Designing a small helical binder for CutA

The starting design is a 74-residue helical minibinder that lays its first helix across the beta strands of the target, the bacterial divalent cation tolerance protein CutA. All structures and binding effects here come from computation, and none has been measured.

Target: MDVKLIVFTCSPDVADQITIQAAEHRLASQIYELPVGAHYLWSMPPRVASGVTLVMITRSDLSDELYEIILELCAPELAAIVSLPIEDVHKPYVKWMARYLAH

Starting design: SNDKQNQLLLINIIALVVAAIIALQIGKLSDESKQILQKAKDQLEPFAKDPKIKEDKRKTAESLITIIEDILKQ

Predicted structure:
């Protein structure tokens, strides 16, 4: 299984919508939410006093569907999405990913 | 403003570092992922030395460089 992390920052409301859609379509095995401080988010996408960084663990072939959802829900704002390919993922975790993630 | 752009760069690199730490919890960084982290470090090095950048942002860049170096040694 080819595993990667997908990483980006968005508003809390957009993060909630992305999380709901990723769960409904089984596109990520885990999503980490990390709050970002309000005082320097004033230069982030407009109207966000605070933001959320999402780190999503997924199978590499699902990433294009995730990118489409993220870009659509962040529109018209540009999302800076980074992906990190991961090797030698712990075998029990890979087995759970294979059982859970969309086919 | 340049200050807003500088803050955005730091936020994106912080997110990248957090993701790398999570990746090391569950597996190993690929060579591609290590190259992404190396490029982030290369962007931070002139940033940490630029007197036009506010001291708090330069200090953050220095800390991120150290953390990235430690990640890349794993």
């Amino acid at each position: 299984m080819d595993v990667k992390l997908i990483v980006f920052t968005c508003s809390p409301d957009v993060a909630d919508q992305i999380t709901i859609q990723a769960a409904e379509h089984r596109l990520a095995s885990q999503i980490y939410e990390l709050p970002v401080g309000a005082h320097y988010l004033w230069s982030m996408p407009p109207r966000v006093a605070s933001g959320v960084t999402l780190v999503m663990i997924t199978r590499s072939d699902l990433s294009d569907e995730l990118y489409e959802i993220i870009l659509e829900l962040c529109a018209p704002e540009l999302a800076a999405i980074v992906s990190l390919p991961i090797e030698d993922v712990h075998k029990p975790y890979v087995k759970w990913m294979a059982r859970y993630l969309a086919h | 403003s340049n200050d807003k752009q500088n803050q955005l760069l730091l936020i994106n690199i912080i997110a990248l570092v957090v993701a790398a730490i999570i990746a090391l919890q569950i597996g190993k960084l690929s060579d591609e992922s290590k190259q992404i982290l190396q490029k982030a470090k290369d962007q931070l090095e002139p940033f940490a030395k630029d007197p036009k950048i506010k001291e708090d942002k330069r200090k953050t860049a220095e800390s991120l460089i150290t953390i990235i170096e430690d990640i890349l040694k794993q």

Binder V18, A19 and I22 cover a largely nonpolar patch formed by target L5, V7, Y32, L34 and V55. The following loop and the start of the second helix run along target L84 to H90. Each step alters the parent, the best design so far.

Q: Binder S33 rests on target L84 and hydrogen-bonds to the backbone of P85. What does S33L do?

A: Computed binding goes down sharply, and no reliable bound structure emerges. Leucine has no hydroxyl to offer that backbone, and its bulk may not fit.

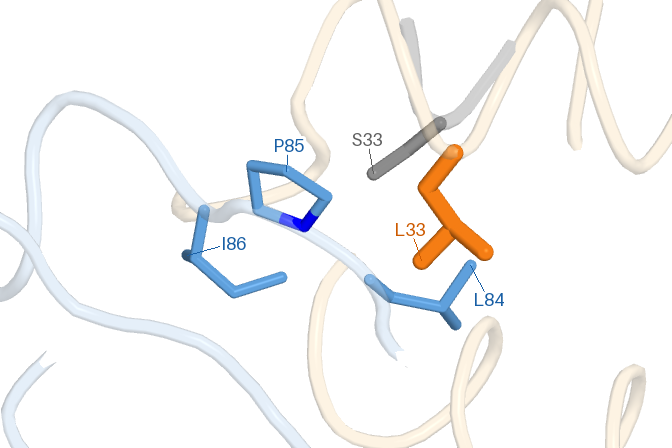
Binder S33L overlaid on the parent's pose near target L84, P85 and I86, with the old side chain gray, the new one orange and target residues blue. The close-ups each come from a single predicted structure, whose polar contacts are dashed; the text goes by what most predictions agree on, which may be fewer bonds.

Q: Binder L16 lies against target L84. How does L16E fare?

A: It scores far below the parent, with its placement uncertain. Burying a charge against a leucine is probably costly.

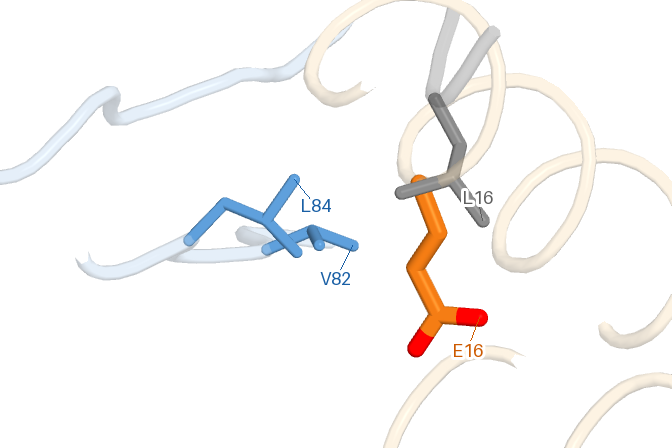
Binder L16E beside target V82 and L84.

Q: Binder K28 forms a backbone hydrogen bond with target E87 and a salt bridge with D88. What about K28M?

A: The change is predicted to be very damaging, leaving no dependable pose. Methionine keeps lysine's length without its charge, which suggests the salt bridge matters.

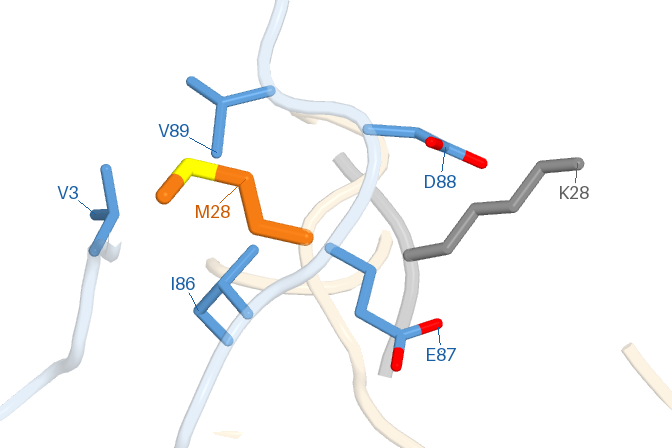
Binder K28M overlaid on the parent's pose near target I86 to V89.

Q: Binder K4 has no lasting contact, I26 touches target I57 and bonds to the H90 backbone, and K28 pairs with target D88. What follows from K4L, I26K and K28N?

A: Computed binding falls steeply, and the complex becomes uncertain. Losing the salt bridge or putting charge at a nonpolar contact could each be responsible.

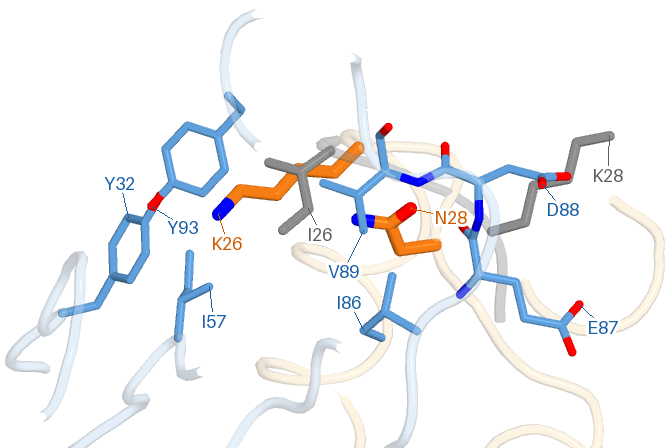
Binder I26K and K28N overlaid on the parent's pose near target I57, D88 and Y93.

Q: Binder K4 is free, A15 grazes target V7 and T53, and A19 sits on target V7 and V55. How do K4I, A15G and A19P do?

A: They score far below the parent and yield no trustworthy pose. Proline is the likeliest culprit, since it interrupts a helix's backbone hydrogen bonds.

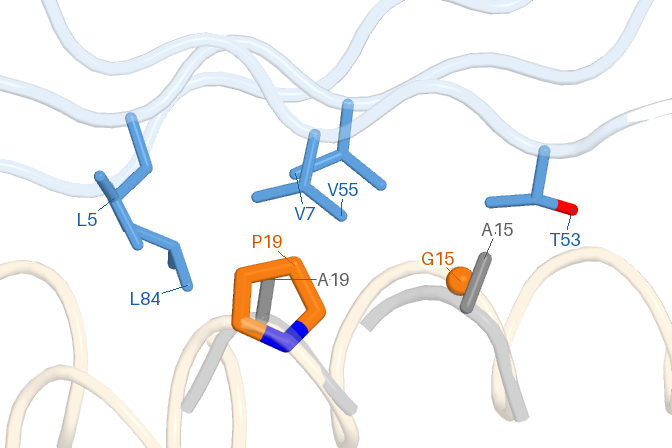
Binder A19P and A15G overlaid on the parent's pose near target V7, T53 and V55.

Q: Binder I11 brushes target T9, A15 brushes target V7 and T53, and I22 nestles among target L5, Y32 and V55. What comes of I11L, A15V and I22K?

A: The trio is predicted to diminish binding greatly, with no clear docking. A lysine in that nonpolar patch is a plausible cause, though it is not tested alone.

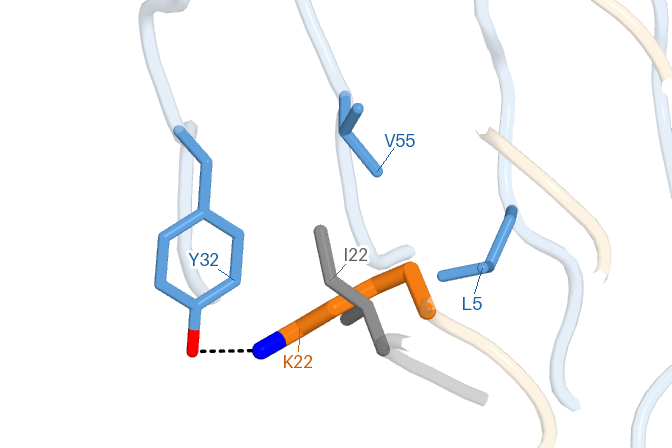
Binder I22K beside target L5, Y32 and V55.

Q: Binder A23 touches target I86. What does A23I do?

A: Computed binding goes up, and this becomes the parent. I23 reaches target L5 and L84 as well as I86, apparently filling nonpolar space. Nearby, binder L16 shifts from target L84 to V82, binder A19 trades target V55 for L5, and binder I26 gains target Y93.

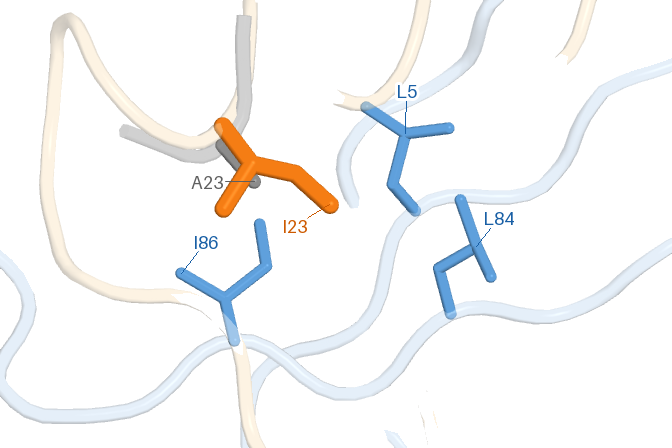
Binder A23I beside target L5, L84 and I86.

Q: Binder K4 skims target Y40, L16 rests on target V82, and Q25 skims target Y32. How about K4W, L16Y and Q25N?

A: The set is predicted to be highly damaging, and its position on the target is unresolved. Tyrosine may be too large for the space beside target V82.

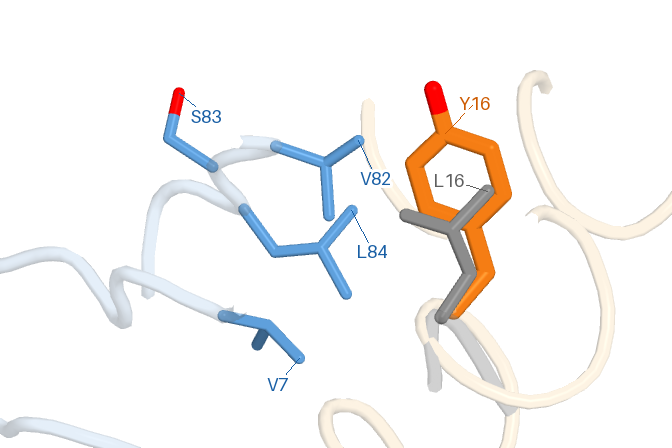
Binder L16Y beside target V7, V82 and L84.

Q: Binder A15 lies near target V7 and T53, A19 touches target L5, and S30 bonds to the target P85 backbone and meets E87. What happens with A15W, A19L and S30N?

A: Computed binding drops a long way, without a credible pose. All three side chains grow, and those at 15 and 19 may hold the helix off the sheet.

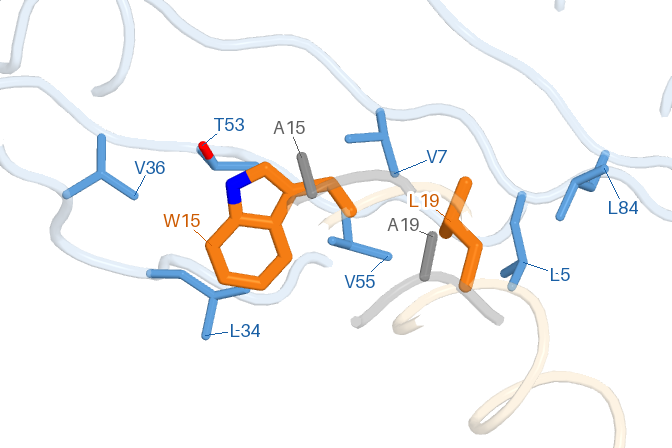
Binder A19L and A15W beside target L5, V7, T53 and V55.

Q: Binder L16 meets target V82, I23 meets target L5, L84 and I86, and D56 has no stable contact. What is the effect of L16F, I23L and D56E?

A: The variant scores far below the parent and has no dependable placement. A ring at 16 again accompanies a loss, though leucine's different branching at 23 could contribute.

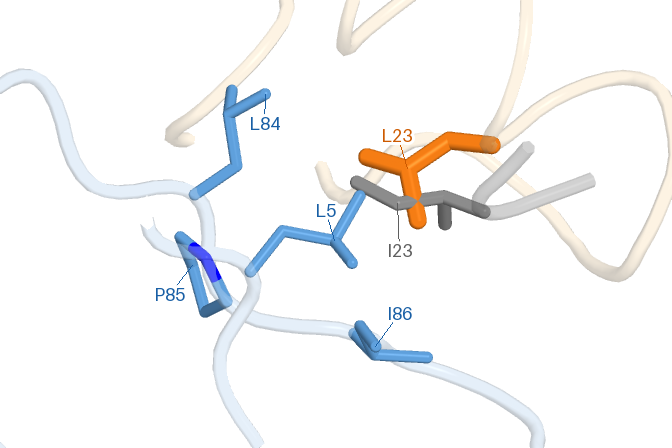
Binder I23L beside target L5, L84 and I86.

Q: Binder D3 is free, A15 grazes target V7 and T53, and S33 contacts target L84 and the P85 backbone. What do D3K, A15G and S33D bring?

A: They are predicted to diminish binding severely, leaving the pose in doubt. Aspartate would put a negative charge beside a leucine and a backbone carbonyl, probably a poor match.

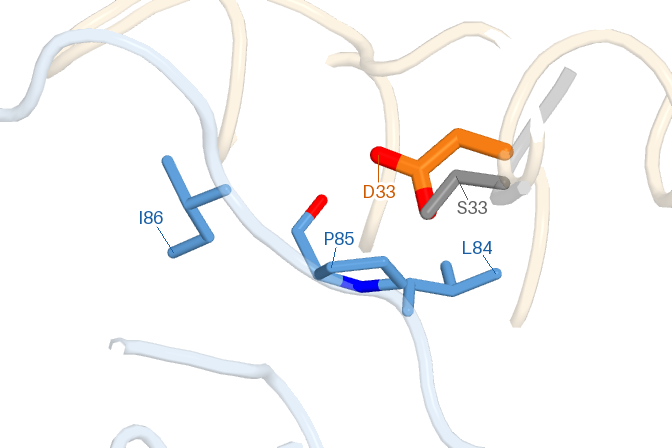
Binder S33D beside target L84, P85 and I86.

Q: Binder L16 touches target V82, while binder I14 and K57 make no lasting contact. How do I14K, L16I and K57L fare?

A: The combination is predicted to be advantageous, and all three changes pass into the new parent. I16 keeps target V82, which binder I36 now also touches, while K14 and L57 stay uninvolved. Packing around V82 may improve, but no single change can be credited.

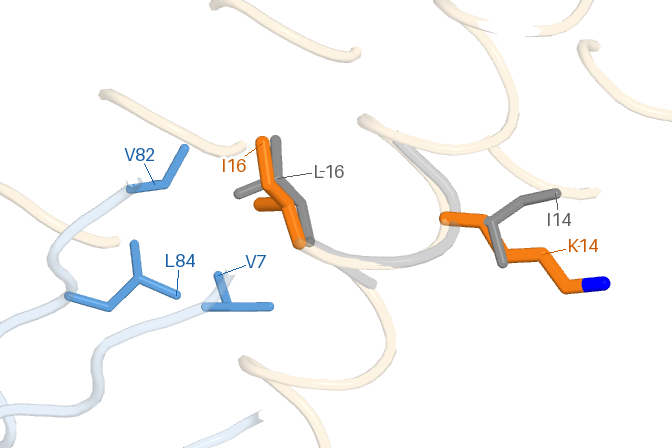
Binder L16I and I14K with target V7, V82 and L84.

Q: Binder S1 and L57 are free, and K28 engages target E87 and D88. What about S1Q, K28L and L57Q?

A: Computed binding goes down heavily, and no convincing complex forms. As with K28M, the lost charge pair is the likely reason.

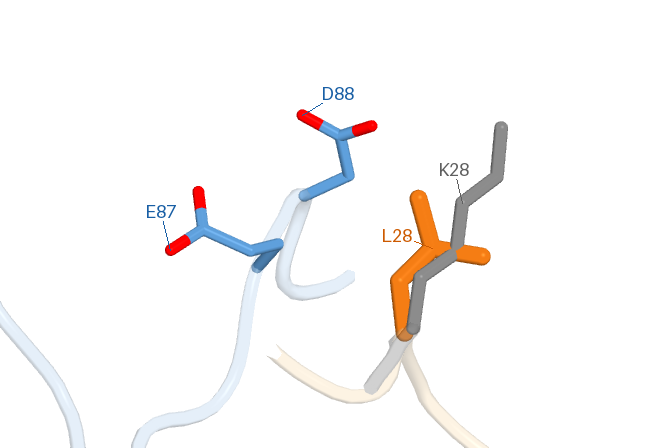
Binder K28L overlaid on the parent's pose near target E87 and D88.

Q: Binder S1 is free, Q7 leans on target Y40, and E32 leans on target P85. What results from S1R, Q7M and E32G?

A: This design scores far below the parent. None of the new residues holds a contact, so both the Y40 and P85 interactions at these positions disappear. Glycine may also loosen the second helix.

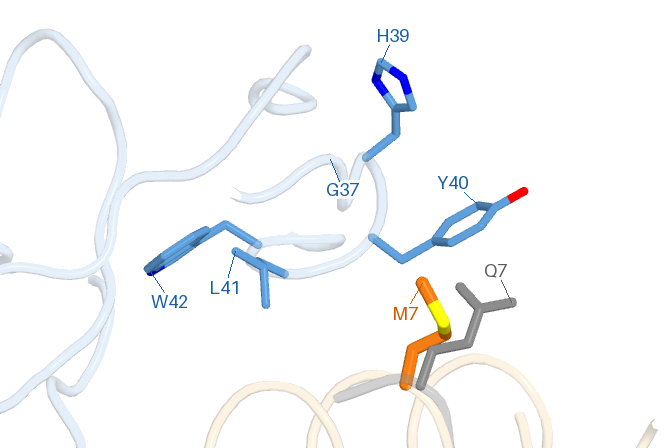
Binder Q7M beside target H39, Y40 and L41.

Q: Binder A15 grazes target V7, T9 and T53, I26 contacts target I57, H90 and Y93, and K28 pairs with target D88. How do A15G, I26V and K28E do?

A: They are predicted to be very damaging, with the binding mode undetermined. Glutamate would likely be repelled by target E87 and D88, and valine has less reach than isoleucine.

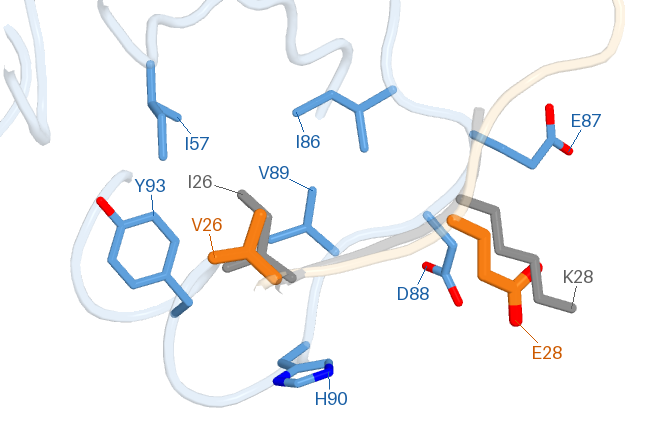
Binder K28E and I26V beside target I57, E87, D88 and Y93.

Q: Binder I11 brushes target T9 and V36, G27 skirts target I86 to V89, and K28 pairs with target D88. What do I11M, G27L and K28N do?

A: Computed binding plunges, and no pose can be trusted. The salt bridge is again forfeited, and leucine may not accept the loop shape that glycine allows.

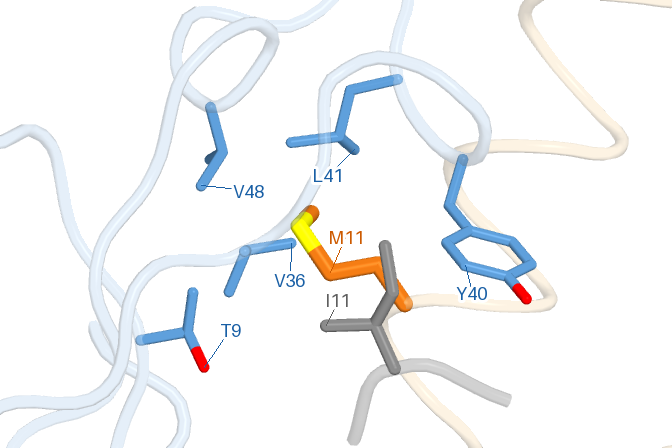
Binder I11M overlaid on the parent's pose near target T9, V36 and Y40.

Q: Binder A15 grazes target V7, T9 and T53, I23 touches target L5, L84 and I86, and S30 bonds to the target P85 backbone and meets E87. What comes of A15G, I23A and S30A?

A: Together they are predicted to boost binding, and all are kept. G15 lightly meets target V7, T53 and V55, A23 touches only target L5, and A30 bonds to target P85 through its backbone while still meeting E87. Binder A19 regains target V55 in place of L5, and binder I26 picks up target I86.

Smaller side chains may let the binder settle closer, although the contacts don't explain why undoing A23I works here. The result also suggests that A15G was not the main problem in earlier steps.

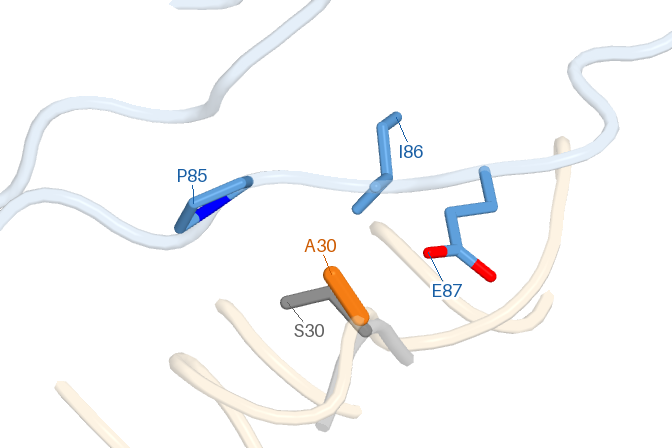
Binder S30A beside target P85, I86 and E87.

That design is the best overall, with predicted binding far above the start and a confidently modelled interface. It carries I14K, A15G, L16I, S30A and K57L.

Final design: SNDKQNQLLLINIKGIVVAAIIALQIGKLADESKQILQKAKDQLEPFAKDPKIKEDLRKTAESLITIIEDILKQ

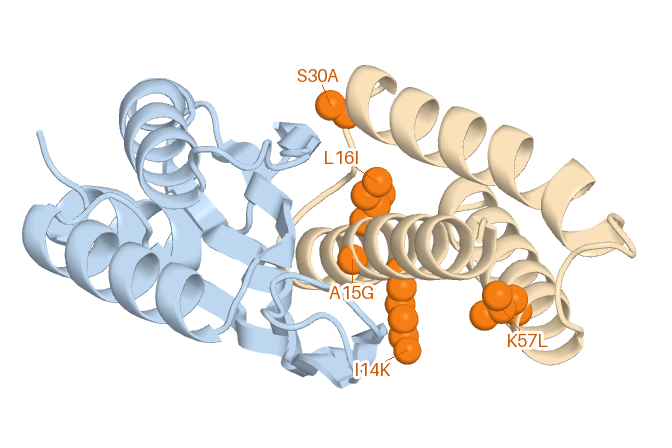
The final complex, with the target pale blue, the binder pale orange and side chains that differ from the start as orange spheres.

The predictions favor a nonpolar helix face on this target's sheet. Binder I11, V18, I22 and I26 supply aliphatic contacts, with I22 among target L5, Y32 and V55, and I26 against target I57, I86 and Y93. Binder 15 and 19 appear to need small side chains, while 23 accepts alanine or isoleucine depending on its neighbors. Near target V82 and L84, isoleucine or leucine suits binder 16, supported by binder I36.

Along the target's P85 to H90 stretch, the predictions favor backbone hydrogen bonds from binder 26, 28 and 30, with alanine or serine at 30. They also favor keeping binder K28 opposite target D88, and binder E32 and S33 against target P85.

They disfavor charge on the nonpolar face, aromatic rings at binder 15 or 16, proline in the first helix, and every tested replacement of K28 or S33. Only L16E, K28M and S33L were damaging in isolation in these predictions, so the other cautions are less certain.